The target is a bacterial fumarase C C-terminal domain-containing protein.

Target sequence: MGLEARKDNIKRHLEDSLMTVTALTPKLGYDRAVQVAMTAFEKNISLREAVIILGLLSAEEFDDAVKFERMLGYKR

Starting antibody Fv, with each chain numbered sequentially: VH: QVQLQQSGPELVKPGASVKISCKASGYNFIDKFINWVKQRPGQGLEWIGRIVALRSHTNYSEKFKGKATLTADKSSSTAYMHLSSLTSVDSAVYFCARQGTGGGSFNPMDYWGQGTSVTVSS VL: DILLTQSPAILSVSPGERVSLSCRASQSISDKLHWYQQRTNGSPRPLIKYASTLESGIPSRFSGSGSGTDFTLNINSVESEDIADYFCQQNFGMIDTFGAGTKLELK

Backbone model:
């Protein structure tokens, strides 16, 4: 139960991080997008919360970037 | 309209504490930092720190650690600054200011409160 | 903390003069330098972000330049409404600092 739930959460977080790094890179550059992902992982917070705490984007800017990436169907 | 409304003037004795409020309206308070800035009479601006209500995440100037404590109340959209162990050097006007964001970075503090005067007198 | 040194402390001018205000950082801060204006009994307002980008609604007589450690705010023809204190501020990291300010006053 607990170990299996942690593995699922980690995998889901890593997948979300990759999509978010891709969505954020045009706006922030690769290094800052990775910083957001690392901060979210280290603090156990959402990528949205990490970008806000780091002062890199407004909540609206983050939401727009993620929405636009999903509309394009960007993978890889 | 973005607006930051601060609590009124405080006259306090040395050794006391004070809690200043900054009520935000016209925007989503939870997702934006509020900064606190000190200005003594005839002096410049000193950055104290900032807080965002989202996770109550704070950054403090080293000079003000132990002097200032920042909190935020999501339900009332109000940021607070608690100043402890007041002495004459704490007499100042204290501003709250919303952090600007955009273009991939912090921007200047775009909206400021009217300031709260704190006078420490014996 | 990153120290910002502003000069001069006080600058006396007549309307129509061109003025330059200096801000020097104790270490390189790239372009992470912003300028604020504070009129007597007023709250500060942003003028220029990232060394040289004029904020919305700010008159074009204001301009900024510099990067690294040396920054300048220019007012190319001072008007009476420009009489105020001017502060530089840096946000290179997560800990901000302000300069001590330059007071612009009438002769």
């Amino acid at each position: 139960m607990g170990l299996e739930a942690r593995k699922d959460n980690i995998k889901r977080h890593l997948e979300d991080s990759l999509m978010t790094v891709t969505a954020l890179t045009p706006k922030l550059g690769y290094d800052r997008a990775v910083q957001v992902a690392m901060t979210a992982f280290e603090k156990n917070i959402s990528l949205r919360e990490a970008v806000i705490i780091l002062g890199l984007l407004s909540a609206e800017e983050f939401d727009d970037a993620v929405k636009f990436e999903r509309m394009l169907g960007y993978k890889r | 309209q973005v607006q930051l409304q601060q609590s009124g003037p405080e006259l306090v004795k040395p050794g006391a504490s004070v809690k200043i409020s900054c009520k935000a309206s016209g925007y989503n308070f939870i997702d934006k930092f509020i900064n606190w800035v000190k200005q003594r009479p005839g002096q410049g601006l000193e950055w104290i720190g900032r807080i965002v209500a989202l996770r109550s995440h704070t950054n403090y100037s080293e000079k003000f650690k132990g002097k200032a404590t920042l909190t935020a109340d999501k339900s009332s959209s109000t940021a607070y600054m608690h100043l402890s162990s007041l002495t004459s050097v704490d007499s100042a006007v204290y501003f709250c200011a919303r952090q600007g964001t955009g273009g991939g970075s912090f921007n200047p503090m775009d909206y400021w409160g009217q300031g709260t005067s704190v006078t420490v007198s014996s | 903390d990153i120290l910002l040194t502003q000069s001069p402390a006080i600058l006396s001018v007549s309307p129509g003069e061109r003025v330059s205000l200096s801000c020097r950082a104790s270490q390189s801060i790239s372009d992470k330098l912003h300028w604020y204006q504070q009129r007597t009994n007023g709250s500060p307002r942003p003028l220029i972000k990232y060394a040289s980008t004029l904020e919305s609604g700010i008159p074009s007589r204001f301009s900024g330049s510099g990067s690294g450690t040396d920054f300048t705010l220019n007012i190319n023809s001072v008007e009476s409404e420009d009489i105020a204190d001017y502060f530089c501020q840096q946000n290179f990291g997560m800990i901000d600092t302000f300069g001590a300010g330059t007071k612009l006053e009438l002769k």

All structures and effects described here are computed predictions, and none has been confirmed by experiment.

The first candidate makes four heavy-chain replacements: R to N at position 55, T to S at 101, G to L at 104 and S to T at 105. Together they are predicted to be severely damaging. In the starting design, heavy R55 in CDR-H2 lies against target I45 and forms a salt bridge with E49. In CDR-H3, T101 rests on target S58, the G104 backbone hydrogen bonds to target R32, and S105 grazes target G55 and L56. The candidate has no reliable placement, so no one replacement can be blamed.

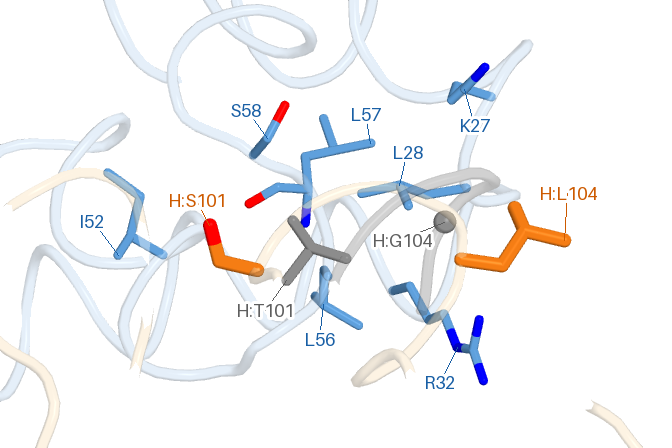
Heavy G to L at 104 and T to S at 101, overlaid on the earlier pose near target L28, R32 and S58, with old side chains gray, new ones orange and target residues blue. Here and below, any dashes link polar atoms that lie close in one sampled model; a bond that most other predictions lack is treated as absent in the text.

On its own, R to K at heavy position 55 is predicted to be tolerated. Lysine keeps the positive charge and the salt bridge to target E49, though it gives up the contact with I45. With nothing gained, the starting design remains the running best.

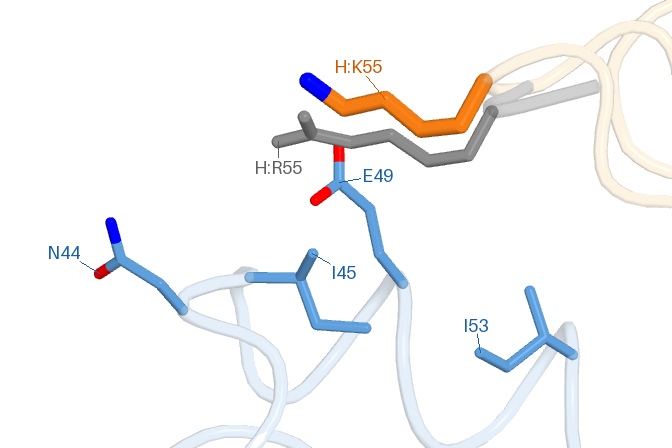
Heavy R to K at 55, with target N44, I45, E49 and I53.

G to H at heavy position 102, in CDR-H3, is also predicted to be neutral. Glycine only brushes target E61, whereas histidine hydrogen bonds to it. Heavy T101 gains contact with target G55 and hydrogen bonds to the backbone of L57 and S58, but heavy D31 loses its salt bridge to target R48. These gains and losses may cancel, and the replacement is not kept.

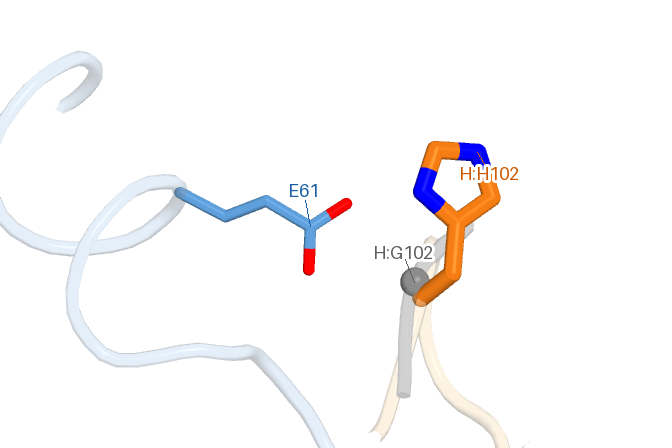
Heavy G to H at 102, with target E61.

Replacing D with V at heavy position 31, in CDR-H1, is predicted to be damaging. The aspartate pairs with target R48 while touching I52 and A59, and with valine the complex cannot be placed with confidence. A branched, nonpolar side chain probably makes a poor neighbor for the charged arginine.

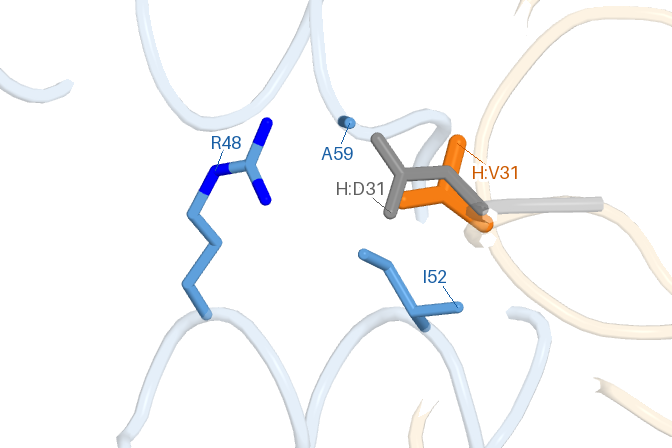
Heavy D to V at 31, overlaid on the earlier pose with target R48, I52 and A59.

In CDR-L3, N to S at light position 91 is predicted to be strongly advantageous, and it becomes the running best. Neither residue holds a lasting contact with the target. Instead, heavy T101 settles against target G55 and hydrogen bonds to the backbone of L57 and S58, while heavy D31 loses its R48 salt bridge and most of its contact with A59. The smaller serine may let CDR-H3 sit better. However, histidine at heavy 102 caused a similar exchange without benefit, so the contacts do not fully explain the gain.

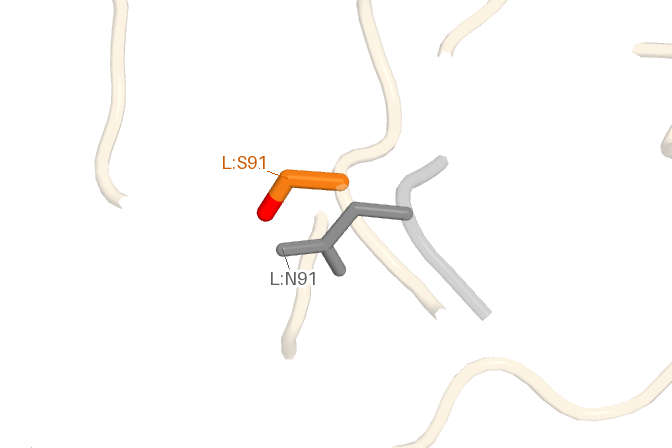
Light N to S at 91, with no target residue close enough to draw.

The next candidate, G to D at heavy position 102, is predicted to be severely damaging. The glycine skims the target's G55 to S58 loop and E61, and the aspartate version has no dependable pose. Placing one carboxylate beside another, that of E61, is a plausible cause.

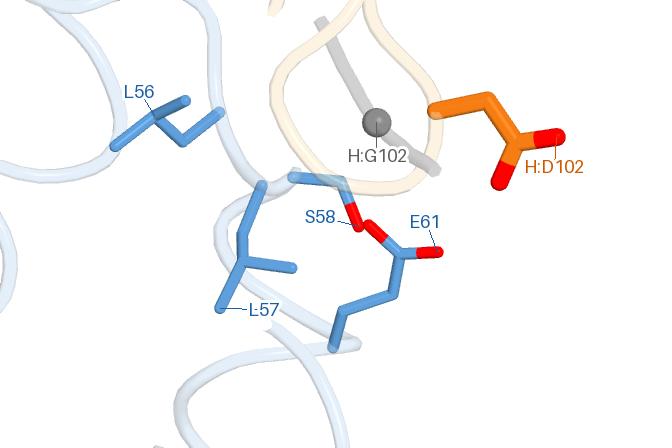
Heavy G to D at 102, overlaid on the earlier pose with target L56, L57, S58 and E61.

Two heavy replacements come together, D to E at position 31 and L to I at 54, and the pair is predicted to be advantageous. Glutamate, one carbon longer than aspartate, restores the salt bridge to target R48 and the contact with A59. In CDR-H2, leucine touched target E49 and I52, while isoleucine also reaches I45 and I53, covering more of a largely hydrophobic patch. Heavy R55 trades its E49 salt bridge for a hydrogen bond to the backbone of target N44. Either replacement could account for the gain, and both enter the running best.

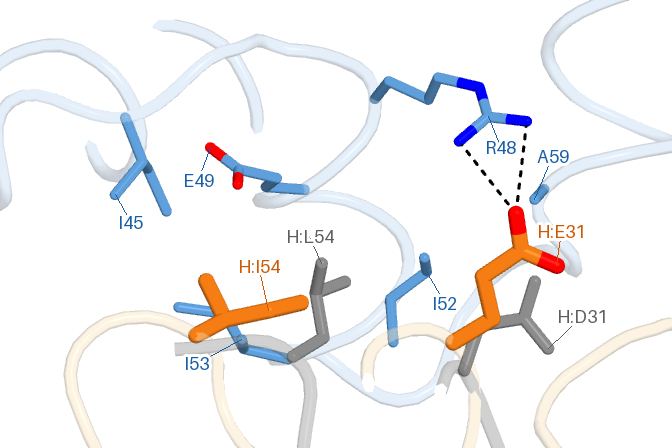
Heavy L to I at 54 and D to E at 31, with target I45, R48, E49, I52, I53 and A59.

F to Y at heavy position 33, in CDR-H1, is predicted to be tolerated. Phenylalanine lies against target I52 and I53. Tyrosine keeps the I53 contact and adds a hydrogen bond to that residue's backbone, but lets go of I52. The trade looks even, and the running best is unchanged.

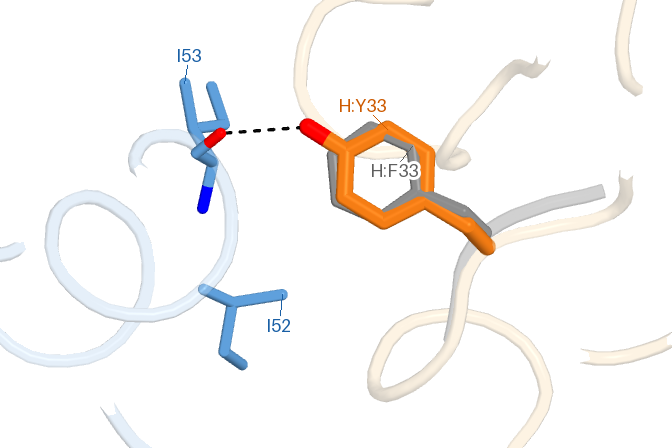
Heavy F to Y at 33, with target I52 and I53.

Another candidate combines heavy E to P at position 31, I to T at 54, G to A at 102 and F to R at 106. The predicted effect is severely damaging, and no trustworthy pose emerges. Proline cannot form the salt bridge to target R48, and threonine offers the target's isoleucines less nonpolar surface. Alanine adds bulk near the target loop, while arginine puts a charge where the CDR-H3 phenylalanine covered target L54 and G55. Any of these could contribute.

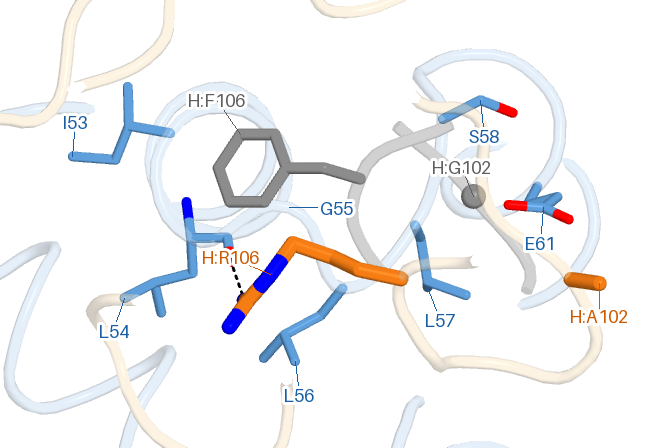
Heavy F to R at 106 and G to A at 102, with target I53 through S58 and E61.

Pairing I to N at heavy position 54 with T to I at heavy 101 is likewise predicted to be very damaging. The binder's placement becomes uncertain. Asparagine brings a polar group to the patch of target I45, I52 and I53, while isoleucine lacks the hydroxyl that threonine can offer the target's L57 backbone. Both look like mismatches, though their effects cannot be separated.

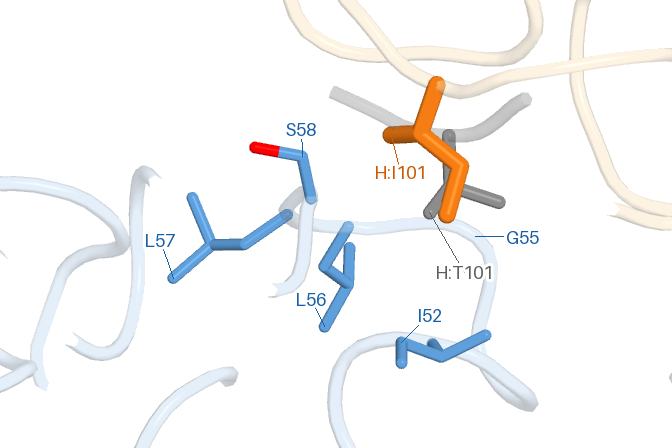
Heavy T to I at 101, overlaid on the earlier pose with target I52 and G55 through S58.

With F to Q at heavy position 33 and F to K at heavy 106, the prediction is again severely damaging. One ring lay on target I52 and I53, the other on target L54 and G55. Flexible polar side chains probably cover this nonpolar stretch poorly, and the model finds no convincing arrangement for the complex.

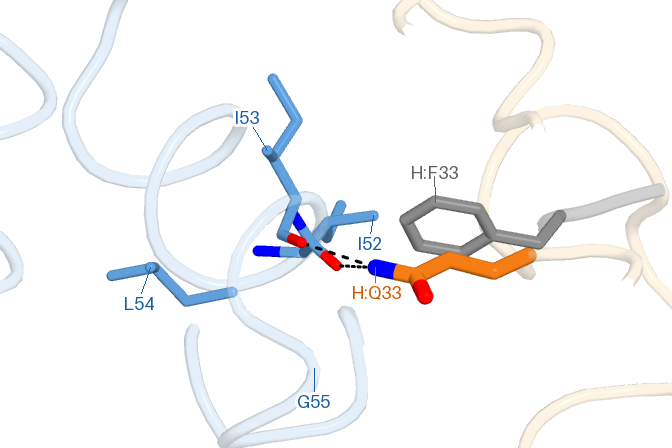
Heavy F to Q at 33, with target I52, I53, L54 and G55.

Four heavy replacements follow: E to S at position 31, R to Y at 55, G to E at 103 and G to S at 104. This set is predicted to be damaging. S31 loses target R48 and A59, Y55 leaves target N44 and I45 for I52 and I53, and S104 lacks glycine's backbone hydrogen bond to target L56. E103 keeps a backbone hydrogen bond to target E61 and gains a salt bridge with K27, but sits close to E61's like charge. The whole pose shifts, pulling heavy F33 off target I52 and I53. The new contacts apparently do not make up for those lost.

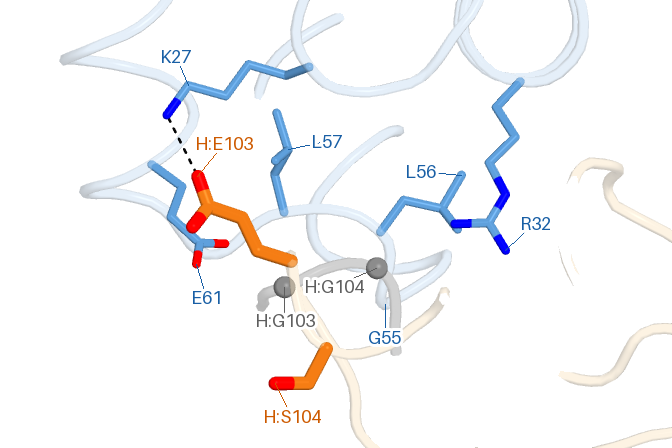
Heavy G to E at 103 and G to S at 104, with target K27, R32, L56 and E61.

G to S at heavy position 102 is predicted to be severely damaging. Serine gains a hydrogen bond to target E61, but two backbone hydrogen bonds disappear, heavy T101 to target S58 and heavy S105 to target G55. Heavy F106 also loses target L54. Glycine may permit a loop shape that suits the running best, although histidine was tolerated in the starting design, so size alone is not the explanation.

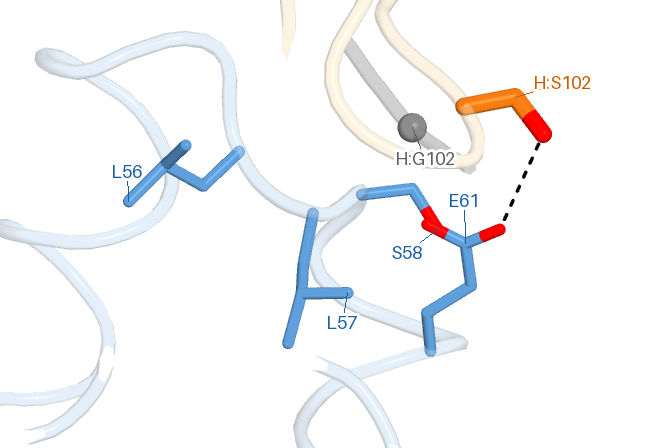
Heavy G to S at 102, with target L56, L57, S58 and E61.

The next candidate spans both chains: heavy N to T at position 28, H to Y at 57 and F to P at 106, plus light K to R at 32. It is predicted to be highly damaging and has no reliable pose. Heavy N28 and light K32 had no lasting target contacts, whereas heavy H57 touched target I53. Proline at 106 is a suspect, since it removes both the ring and the backbone NH from a residue that hydrogen bonded to target G55, but it is not tested alone.

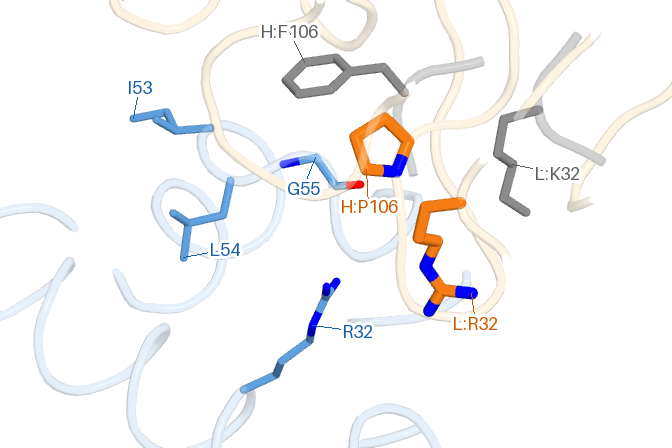
Heavy F to P at 106 and light K to R at 32, with target R32, I53, L54 and G55.

A lone R to F at heavy position 55 is predicted to be severely damaging. Arginine reached the backbone of target N44 and lay along I45, and with phenylalanine the placement is lost. Given that lysine was tolerated earlier, this site seems to prefer a long, flexible, positive side chain to a rigid ring.

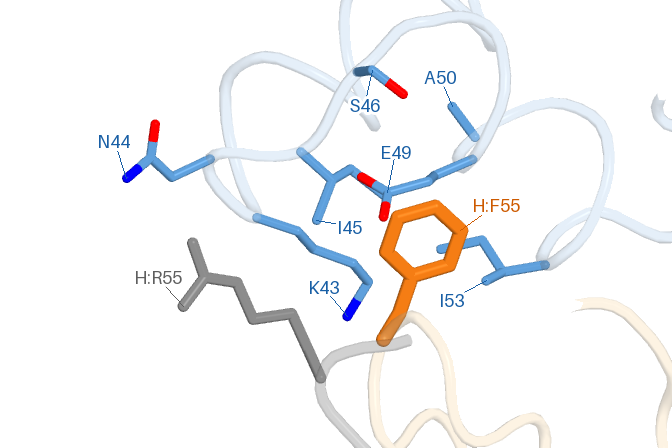
Heavy R to F at 55, overlaid on the earlier pose with target N44, I45, E49 and I53.

For F to P at heavy position 33, the predicted effect is also very damaging. No credible pose remains. Proline probably cannot span target I52 and I53 as the aromatic ring did, and it may distort CDR-H1.

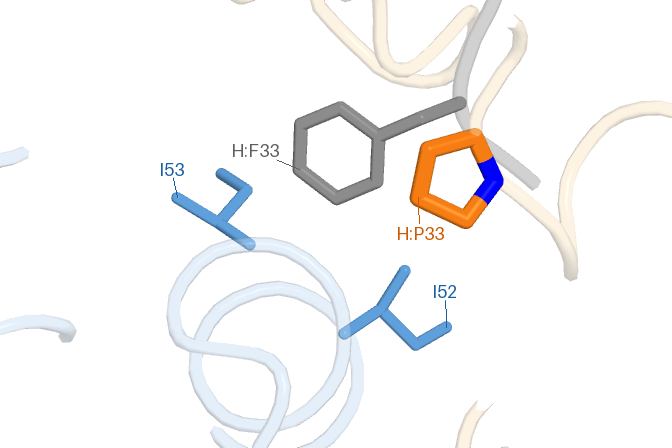
Heavy F to P at 33, with target I52 and I53.

F to K at the same heavy position is predicted to be severely damaging too, again leaving the pose unresolved. Lysine has length, but it brings a charge to the two target isoleucines. Of the residues tried here, only the aromatic ones appear to suit that surface.

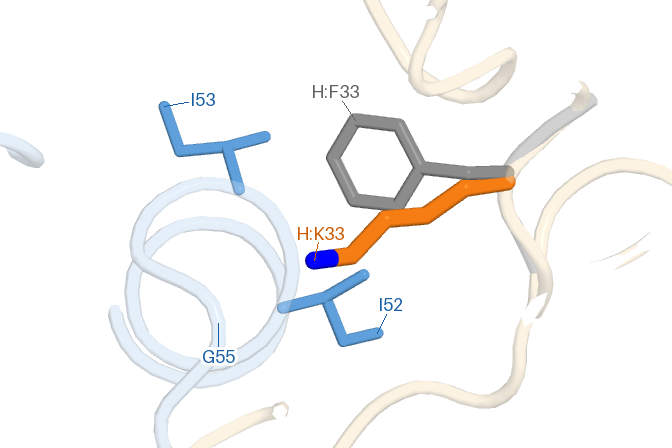
Heavy F to K at 33, overlaid on the earlier pose with target I52, I53 and G55.

Heavy I to T at position 30, F to Y at 33 and G to L at 104, together with light S to E at 30, are predicted to be advantageous, and all four join the running best. Neither position 30 holds a steady target contact, before or after. Heavy Y33 again trades target I52 for a hydrogen bond to the I53 backbone. Heavy L104 keeps the backbone hydrogen bond to target L56 and adds a nonpolar side chain against L28 and R32, while heavy F106 loses its backbone hydrogen bond to target G55. Because tyrosine alone was neutral, the leucine is a plausible source of the gain, but it is never isolated and was also part of the damaging first candidate.

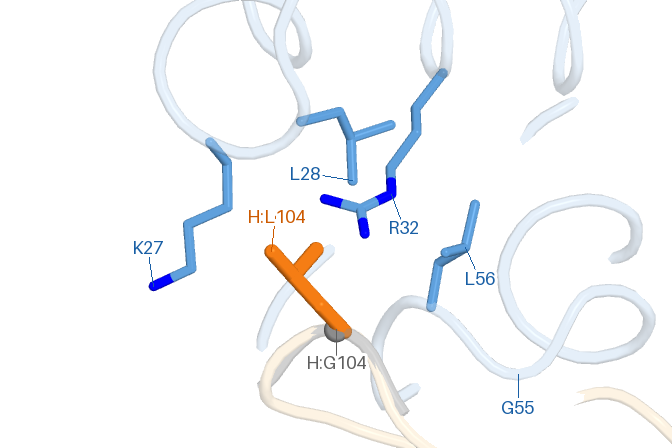
Heavy G to L at 104, with target K27, L28, R32, G55 and L56.

This candidate is the overall best, with a confidently modelled interface and a large predicted advantage over the start. It carries heavy T30, E31, Y33, I54 and L104, and light E30 and S91.

Final sequence: VH: QVQLQQSGPELVKPGASVKISCKASGYNFTEKYINWVKQRPGQGLEWIGRIVAIRSHTNYSEKFKGKATLTADKSSSTAYMHLSSLTSVDSAVYFCARQGTGGLSFNPMDYWGQGTSVTVSS VL: DILLTQSPAILSVSPGERVSLSCRASQSIEDKLHWYQQRTNGSPRPLIKYASTLESGIPSRFSGSGSGTDFTLNINSVESEDIADYFCQQSFGMIDTFGAGTKLELK

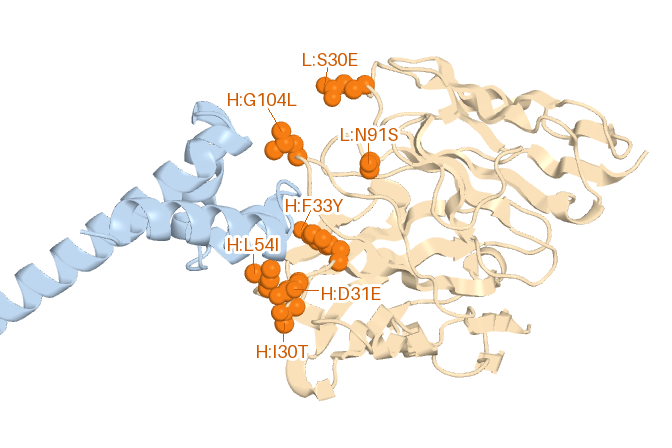
The final complex, with the target pale blue, the binder pale orange and side chains that differ from the start as orange spheres.

The predictions favor a binder that covers the target's I45, I52, I53 and L54 with nonpolar surface: an aromatic ring at heavy 33, isoleucine at heavy 54 and phenylalanine at heavy 106, with heavy H57 also touching I53. At the edges, they favor an acidic residue at heavy 31 facing target R48 and a long, positive one at heavy 55 near target N44 and E49.

In CDR-H3, the favored design hydrogen bonds to the backbone of target G55 through S58 using heavy T101, L104 and S105. It keeps glycine at heavy 102 and 103, the latter bonding to target E61, and sets L104 against target L28 and R32. Serine at light 91 appears to help indirectly. The predictions argue against proline or lysine at heavy 33, valine at heavy 31, phenylalanine at heavy 55, and aspartate or serine at heavy 102. More tentatively, they discourage polar replacements at heavy 54 and 106, and any new side-chain contact that costs the backbone pairing with the target's loop.